Designing a minibinder against a beetle odorant-binding protein

The target was a general odorant-binding protein 19d-like sequence from Staphylinoidea, possibly a single domain, and the binder had 89 residues.

Target sequence: MHYFTFVYVLVIATLASVQAEDNKVSKEKLREAAMIIVNDCKEKEGASDEDIAALKEHKLPKSEKGLCMIQCLYNTIKIMKDGKFNKAGAIEVSSQALKGDEAKLTKMKEVMNECEKEIGETTGCQVAKLITECIAKHGKEFGITIPHMKSM

Starting binder: NDDDDDEFIIFYYSFLLFFLRMAIIGIDDDDFDLEDIKEDLFNFVKILLKNRDKLDPKTKRILKILLEVIKEEFPEEDVKELDEIIESN

The site centred on a helical stretch of the target, where L30, A33, A34, I36 and I37 lay among charged residues such as K29 and D40. The binder met it with helices 1 and 3 and the loop following helix 1. All structures and outcomes here were computed, not measured. Each variant was made from, and compared with, the best design so far, called the baseline.

1. I24Y/D36Y changed a loop residue and a helix 2 residue, neither in steady contact with the target. It likely left complex formation unaffected, and the baseline stood. Y24 packed against target H58 and made a backbone hydrogen bond to it, while Y36 found no partner. Added contact did not by itself bring a predicted gain.

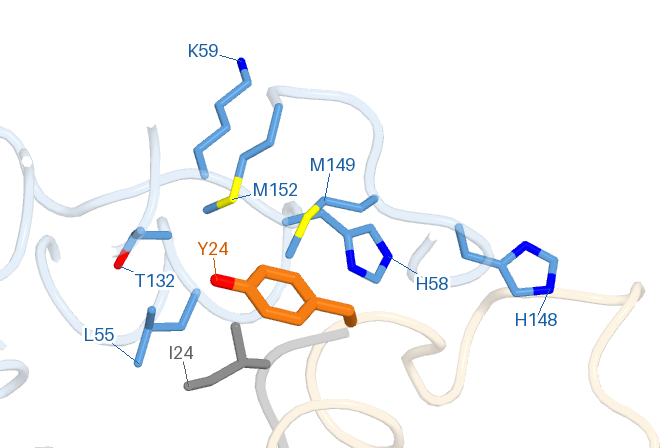
I24Y near target L55, H58 and H148, with the old side chain gray, the new one orange and target residues blue. Dashes in these pictures mark polar contacts in a single prediction; the text follows the consensus of the predictions, so the two can differ.

2. F32L/I62Q replaced loop residue F32, which packed and hydrogen-bonded through its backbone at target K27, and helix 3 residue I62, which lay against target I36 and I37. The prediction flagged a large affinity loss, and the variant was dropped. It could not be placed reliably on the target. A polar amide facing isoleucines was a plausible cause, as was losing the aromatic ring.

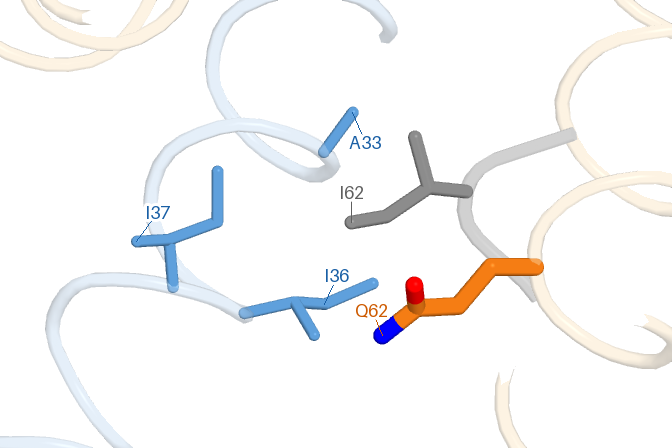
I62Q laid onto the earlier pose, beside target A33, I36 and I37.

3. I9E/I27F changed I9 in helix 1, which grazed target K78, and loop residue I27, which rested on target R31. The bottom line was improved predicted binding, and this became the baseline. E9 formed a salt bridge with K78, and F27 packed on target M35 and K56. The pose shifted, and binder R61 lost its salt bridge to target E32. Either charge pairing or the larger nonpolar surface could have supplied the gain.

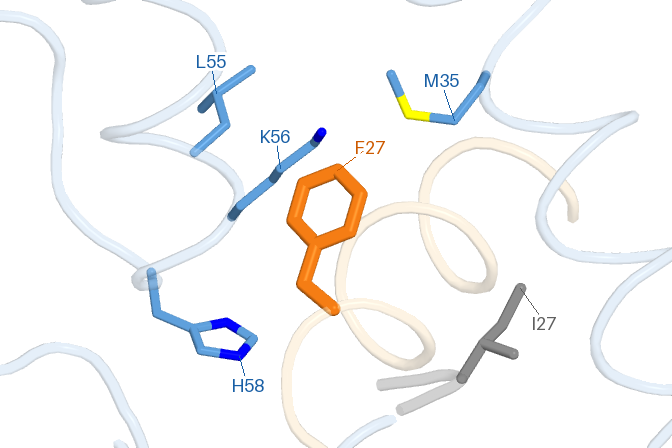
I27F, with the old binder laid onto the new pose, near target M35, L55, K56 and H58.

4. F27I/R61K removed the ring from target M35 and K56 and altered a helix 3 residue lying on target I36. Compared with the baseline, it produced equivalent predicted binding and was not kept. In a shifted pose, I27 only brushed target R31, K61 still covered I36, and binder D29 gained a backbone hydrogen bond to target K27. This suggested that E9 mattered more than F27, although compensation was possible.

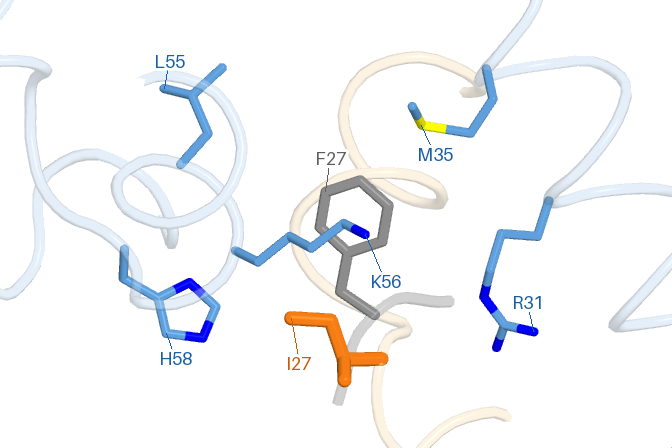
F27I near target R31, M35, L55 and K56.

5. L20I/R21K changed helix 1, where L20 packed on target L73 and I77 and R21 skimmed target A97. It likely made no difference to complex formation and was set aside. The pose moved, I20 added target I37 to its partners, K21 had no steady contact, and binder E72 hydrogen-bonded to target S26. The nonpolar patch apparently accepted either isomer.

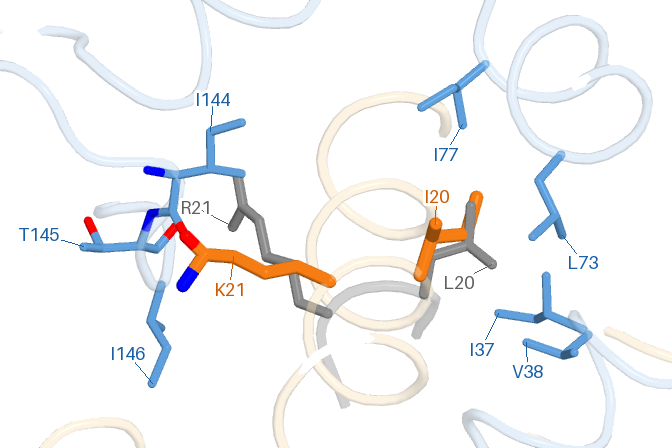
L20I/R21K near target I37, V38, L73 and I77.

6. L16F/R61F put rings in place of L16, in helix 1 against target I37, and R61, against target I36. A possible affinity loss was predicted, so the baseline stayed. F16 reached target I37, T76 and I77, and F61 still met I36. However, the pose shifted, separating binder I10 from target E92 and binder L17 from I77. The added bulk may have displaced helix 1.

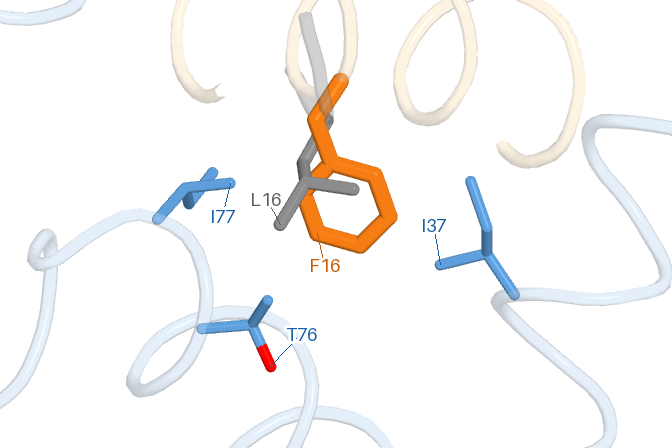
L16F beside target I37, T76 and I77.

7. E9G/F32I removed the glutamate paired with target K78 and the ring on target K27. The net result was poorer predicted binding, and it was rejected. Neither new residue held a contact. As the binder moved, its I10, Y13 and S14 left target E92, K78 and Q96, respectively. The lost bridge, the lost ring or glycine's weak helix preference could each have contributed.

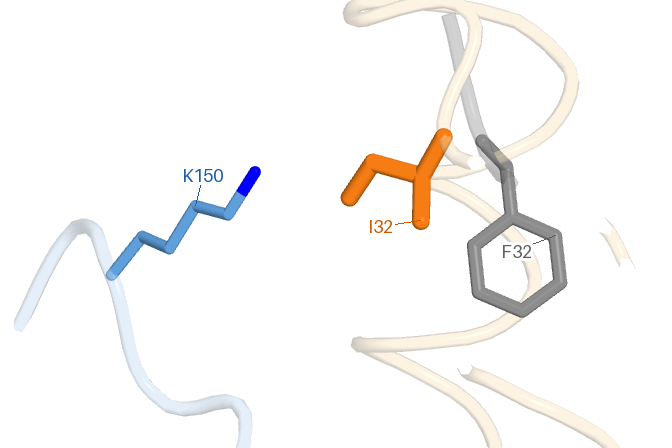
F32I, with the old binder laid onto the new pose, near target K150.

8. I24L/D29E changed loop residues I24, which grazed target H58, and D29, which had no steady partner. Modelled binding matched the baseline, which was retained. L24 packed on target L55, E29 paired with target K24, and binder S14 hydrogen-bonded to target Q96. The shifted pose cost binder L34 its packing on target N23 and binder E72 its bridge to target K29, so gains and losses seemed to cancel.

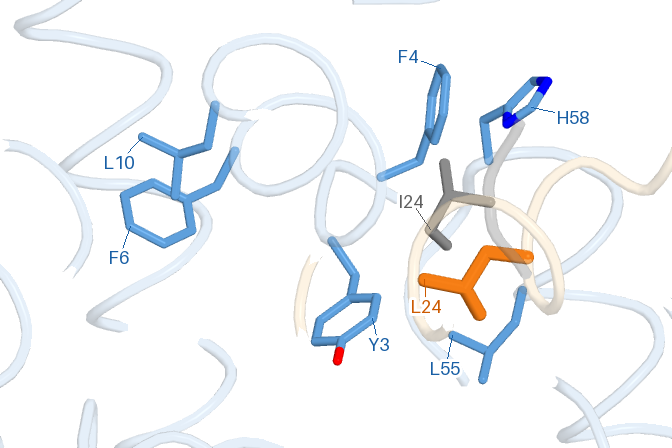
I24L near target F6, L10, L55 and H58.

9. L17W/M22F enlarged helix 1 residues L17, against target F6, I77 and V93, and M22, against target L30. Complex formation was likely unaffected, and neither change was kept. W17 packed on target I77, I79, V93 and S94 and hydrogen-bonded to S94. In the altered pose, F22 lost L30 and binder A23 left target A34, perhaps offsetting any benefit from tryptophan.

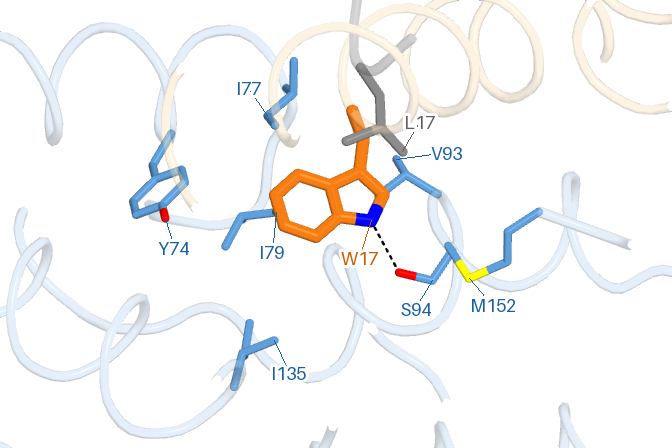
L17W among target I77, I79, V93 and S94.

10. E68T/V69T changed helix 3, where E68 formed a salt bridge with target K29 and V69 packed on target S26, K29 and L30. The model flagged a large affinity loss, and the variant was discarded. T68 scarcely reached K29, while T69 kept S26 and L30. The pose shifted, parting binder S14 from target Q96 and binder I62 from target A33. A hydroxyl against leucine may have been costly, as may adjacent threonines in a helix.

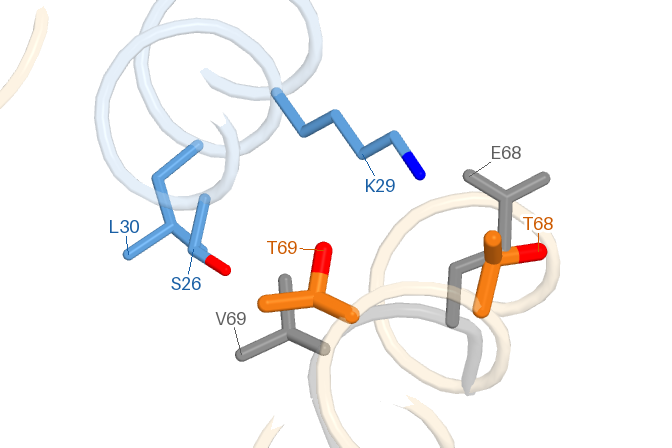
E68T/V69T beside target S26, K29 and L30.

11. I24E/I65Q replaced I24, lightly touching target H58, and helix 3 residue I65, packed on target K29, E32 and A33. The verdict was much poorer predicted binding, and the baseline held. No dependable pose emerged. Position 24 had tolerated tyrosine and leucine, which cast suspicion on Q65 disrupting nonpolar packing, though the new charge at 24 could also have hurt.

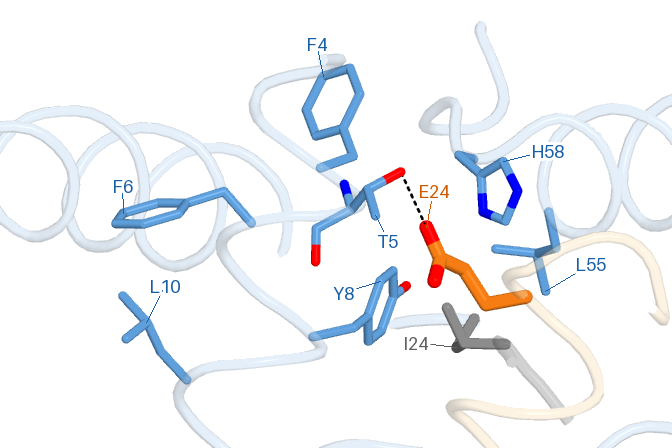
I24E near target F6, L10, L55 and H58.

12. F19M/I24P changed helix 1 residue F19, which covered target L30, A33 and A34, and again I24 beside target H58. It produced tighter predicted binding and became the baseline. In the new pose, M19 lay on target A33, A34 and I37, P24 on target R31 and M35, and binder I25 on target L55. Flexible methionine may have fitted the small alanines better, and proline may have steadied the loop.

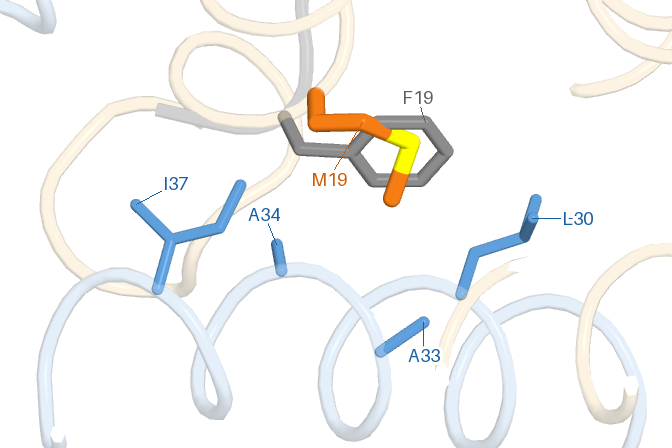
F19M beside target L30, A33, A34 and I37.

13. I62P/V69A altered I62, on target A33, I36 and I37, and V69, on target S26, K29 and L30. It likely disfavored complex formation strongly and was rejected. P62 kept the same partners, but A69 made only glancing contact. The shifted binder brought its L66 onto L30 and E72 onto K29, but pulled L16 from I37 and K58 from I36. Proline, lacking a backbone NH, may have distorted helix 3.

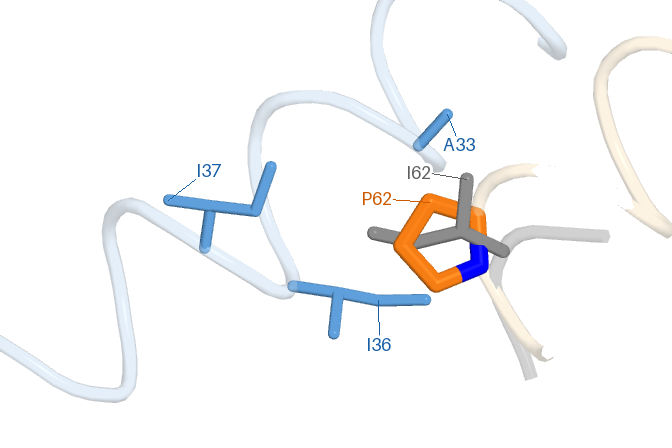
I62P beside target A33, I36 and I37.

14. I25Y/L34A changed loop residue I25, on target L55 and K56, and helix 2 residue L34, loosely touching target N23, S26, K27 and L30. The prediction pointed to an affinity loss, and it was dropped. Y25 added packing on target H148 and a backbone hydrogen bond to target H58, whereas A34 only grazed N23. The pose moved, costing binder F32 its hydrogen bond to K27 and binder I62 its contact with target A33. Either added bulk at 25 or lost bulk at 34 could have unsettled the fit.

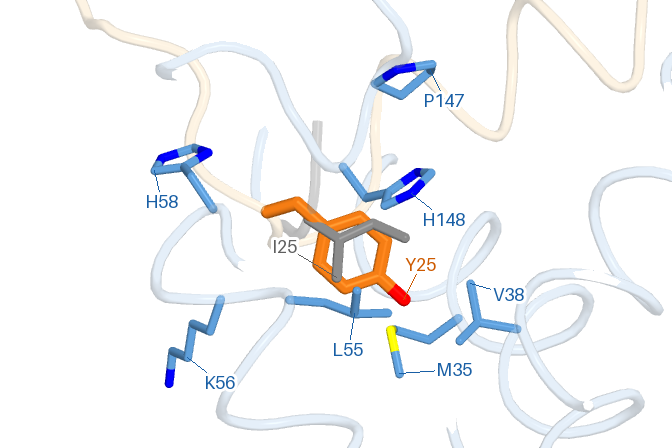
I25Y near target L55, K56, H58 and H148.

15. E68P/V69A removed E68's bridge to target K29 and shortened V69, which lay on target S26, K29 and L30. On balance, predicted binding was unaffected, and the baseline remained. P68 had no steady partner, and A69 just brushed K29. Binder L66 gained target A33, while binder M22 lost L30 and binder K58 lost target I36 and D40. The contacts did not explain this tolerance, but it implicated proline at 62 in variant 13.

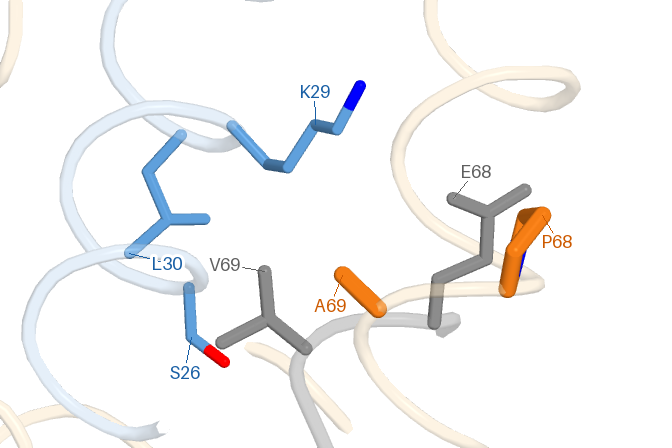
E68P/V69A beside target S26, K29 and L30.

16. L17I/V69Y changed L17, now on target V93 and P147, and V69, on target S26, K29 and L30. Modelled binding was far looser than the baseline's, and it was discarded. I17 met target V93 and Q96, and Y69 kept valine's partners. The pose shifted, separating binder L16, I62 and E73 from target I37, A33 and S26, respectively. Tyrosine may have wedged helix 3 away, although I17 was not tested alone.

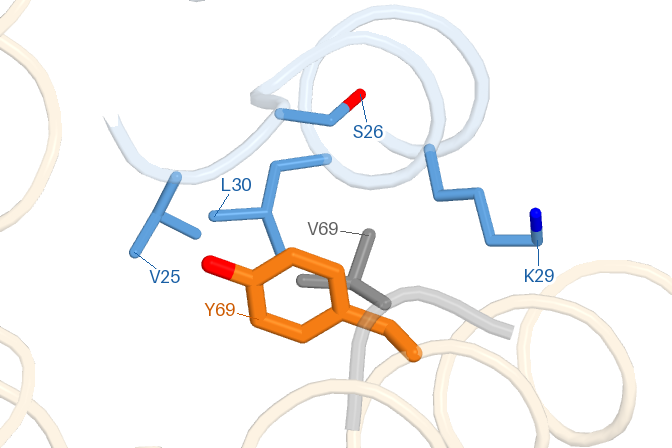
V69Y beside target V25, S26, K29 and L30.

17. S14A/I62V trimmed helix 1 residue S14, against target Q96, and I62, against target A33, I36 and I37. It likely left complex formation unchanged and was not adopted. Binder A14 lost Q96, V62 kept A33 and I36, and binder K58 slipped off I36. Valine apparently preserved enough branched, nonpolar surface.

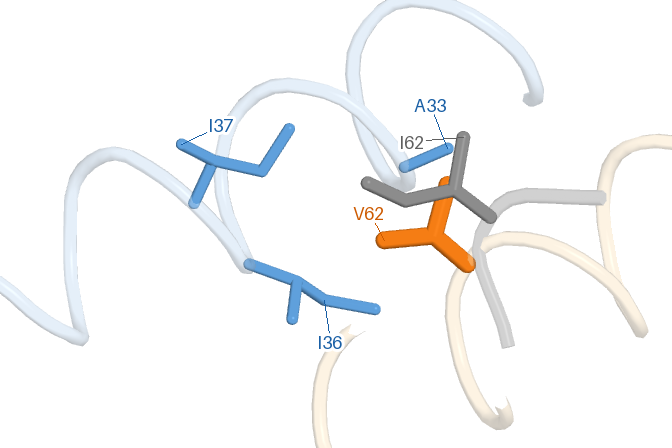
I62V beside target A33, I36 and I37.

18. D28G/L34I changed loop residue D28, which had no steady contact, and L34, loosely set against target N23, S26, K27 and L30. The model flagged an affinity gain, and both changes were kept. G28 made no contact either, but I34 packed properly on N23, S26 and K27. Isoleucine's shape may have fitted better, or glycine may have eased the loop's turn.

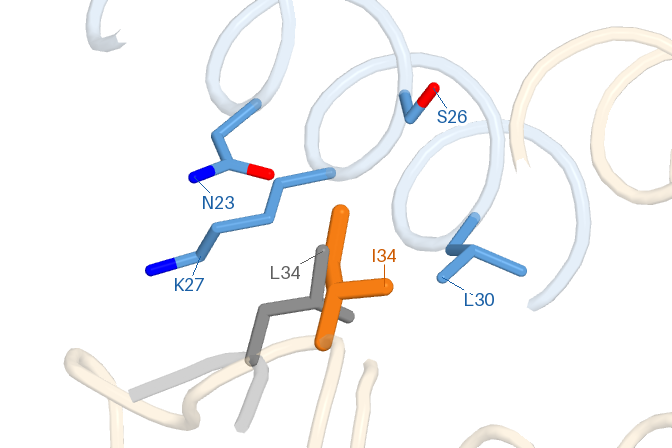
L34I beside target N23, S26, K27 and L30.

Variant 18 was the best design, carrying I9E/F19M/I24P/I27F/D28G/L34I. Its interface was modelled with confidence, and its predicted binding was far better than the starting design's.

Final binder: NDDDDDEFEIFYYSFLLFMLRMAPIGFGDDDFDIEDIKEDLFNFVKILLKNRDKLDPKTKRILKILLEVIKEEFPEEDVKELDEIIESN

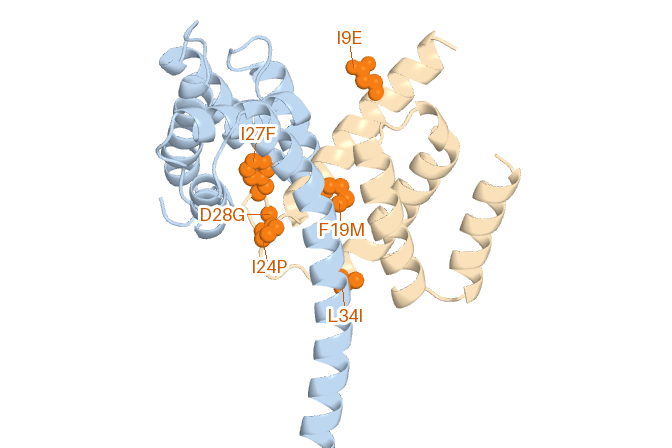
The final complex, with the target pale blue, the binder pale orange and side chains that differ from the start as orange spheres.

The predictions favored a nonpolar core of moderate-sized side chains. Binder L16, M19, L20, M22, I62, I65 and V69 covered target L30, A33, A34, I36 and I37, with binder L17 on target I77 and V93. In the loop and helix 2, P24 met target R31 and M35, I25 and F27 reached target L55 and H148, and F32 and I34 packed on target K27. Around the rim, binder E68 and E72 paired with target K29, E72 and E73 hydrogen-bonded to target S26, and K58 paired with target D40. Some of these pairs appeared dispensable, and binder E9's bridge to target K78 did not persist in the final model.

Because changes came in pairs, the cautions remained inferences. The predictions favored keeping the ring at binder position 32, isoleucine or valine at 62, isoleucine at 65 and a small nonpolar residue at 69. They argued against polar side chains in that core, proline at 62, and aromatic bulk at 16, 25, 61 or 69, where it accompanied a shifted pose and the loss of neighbouring contacts.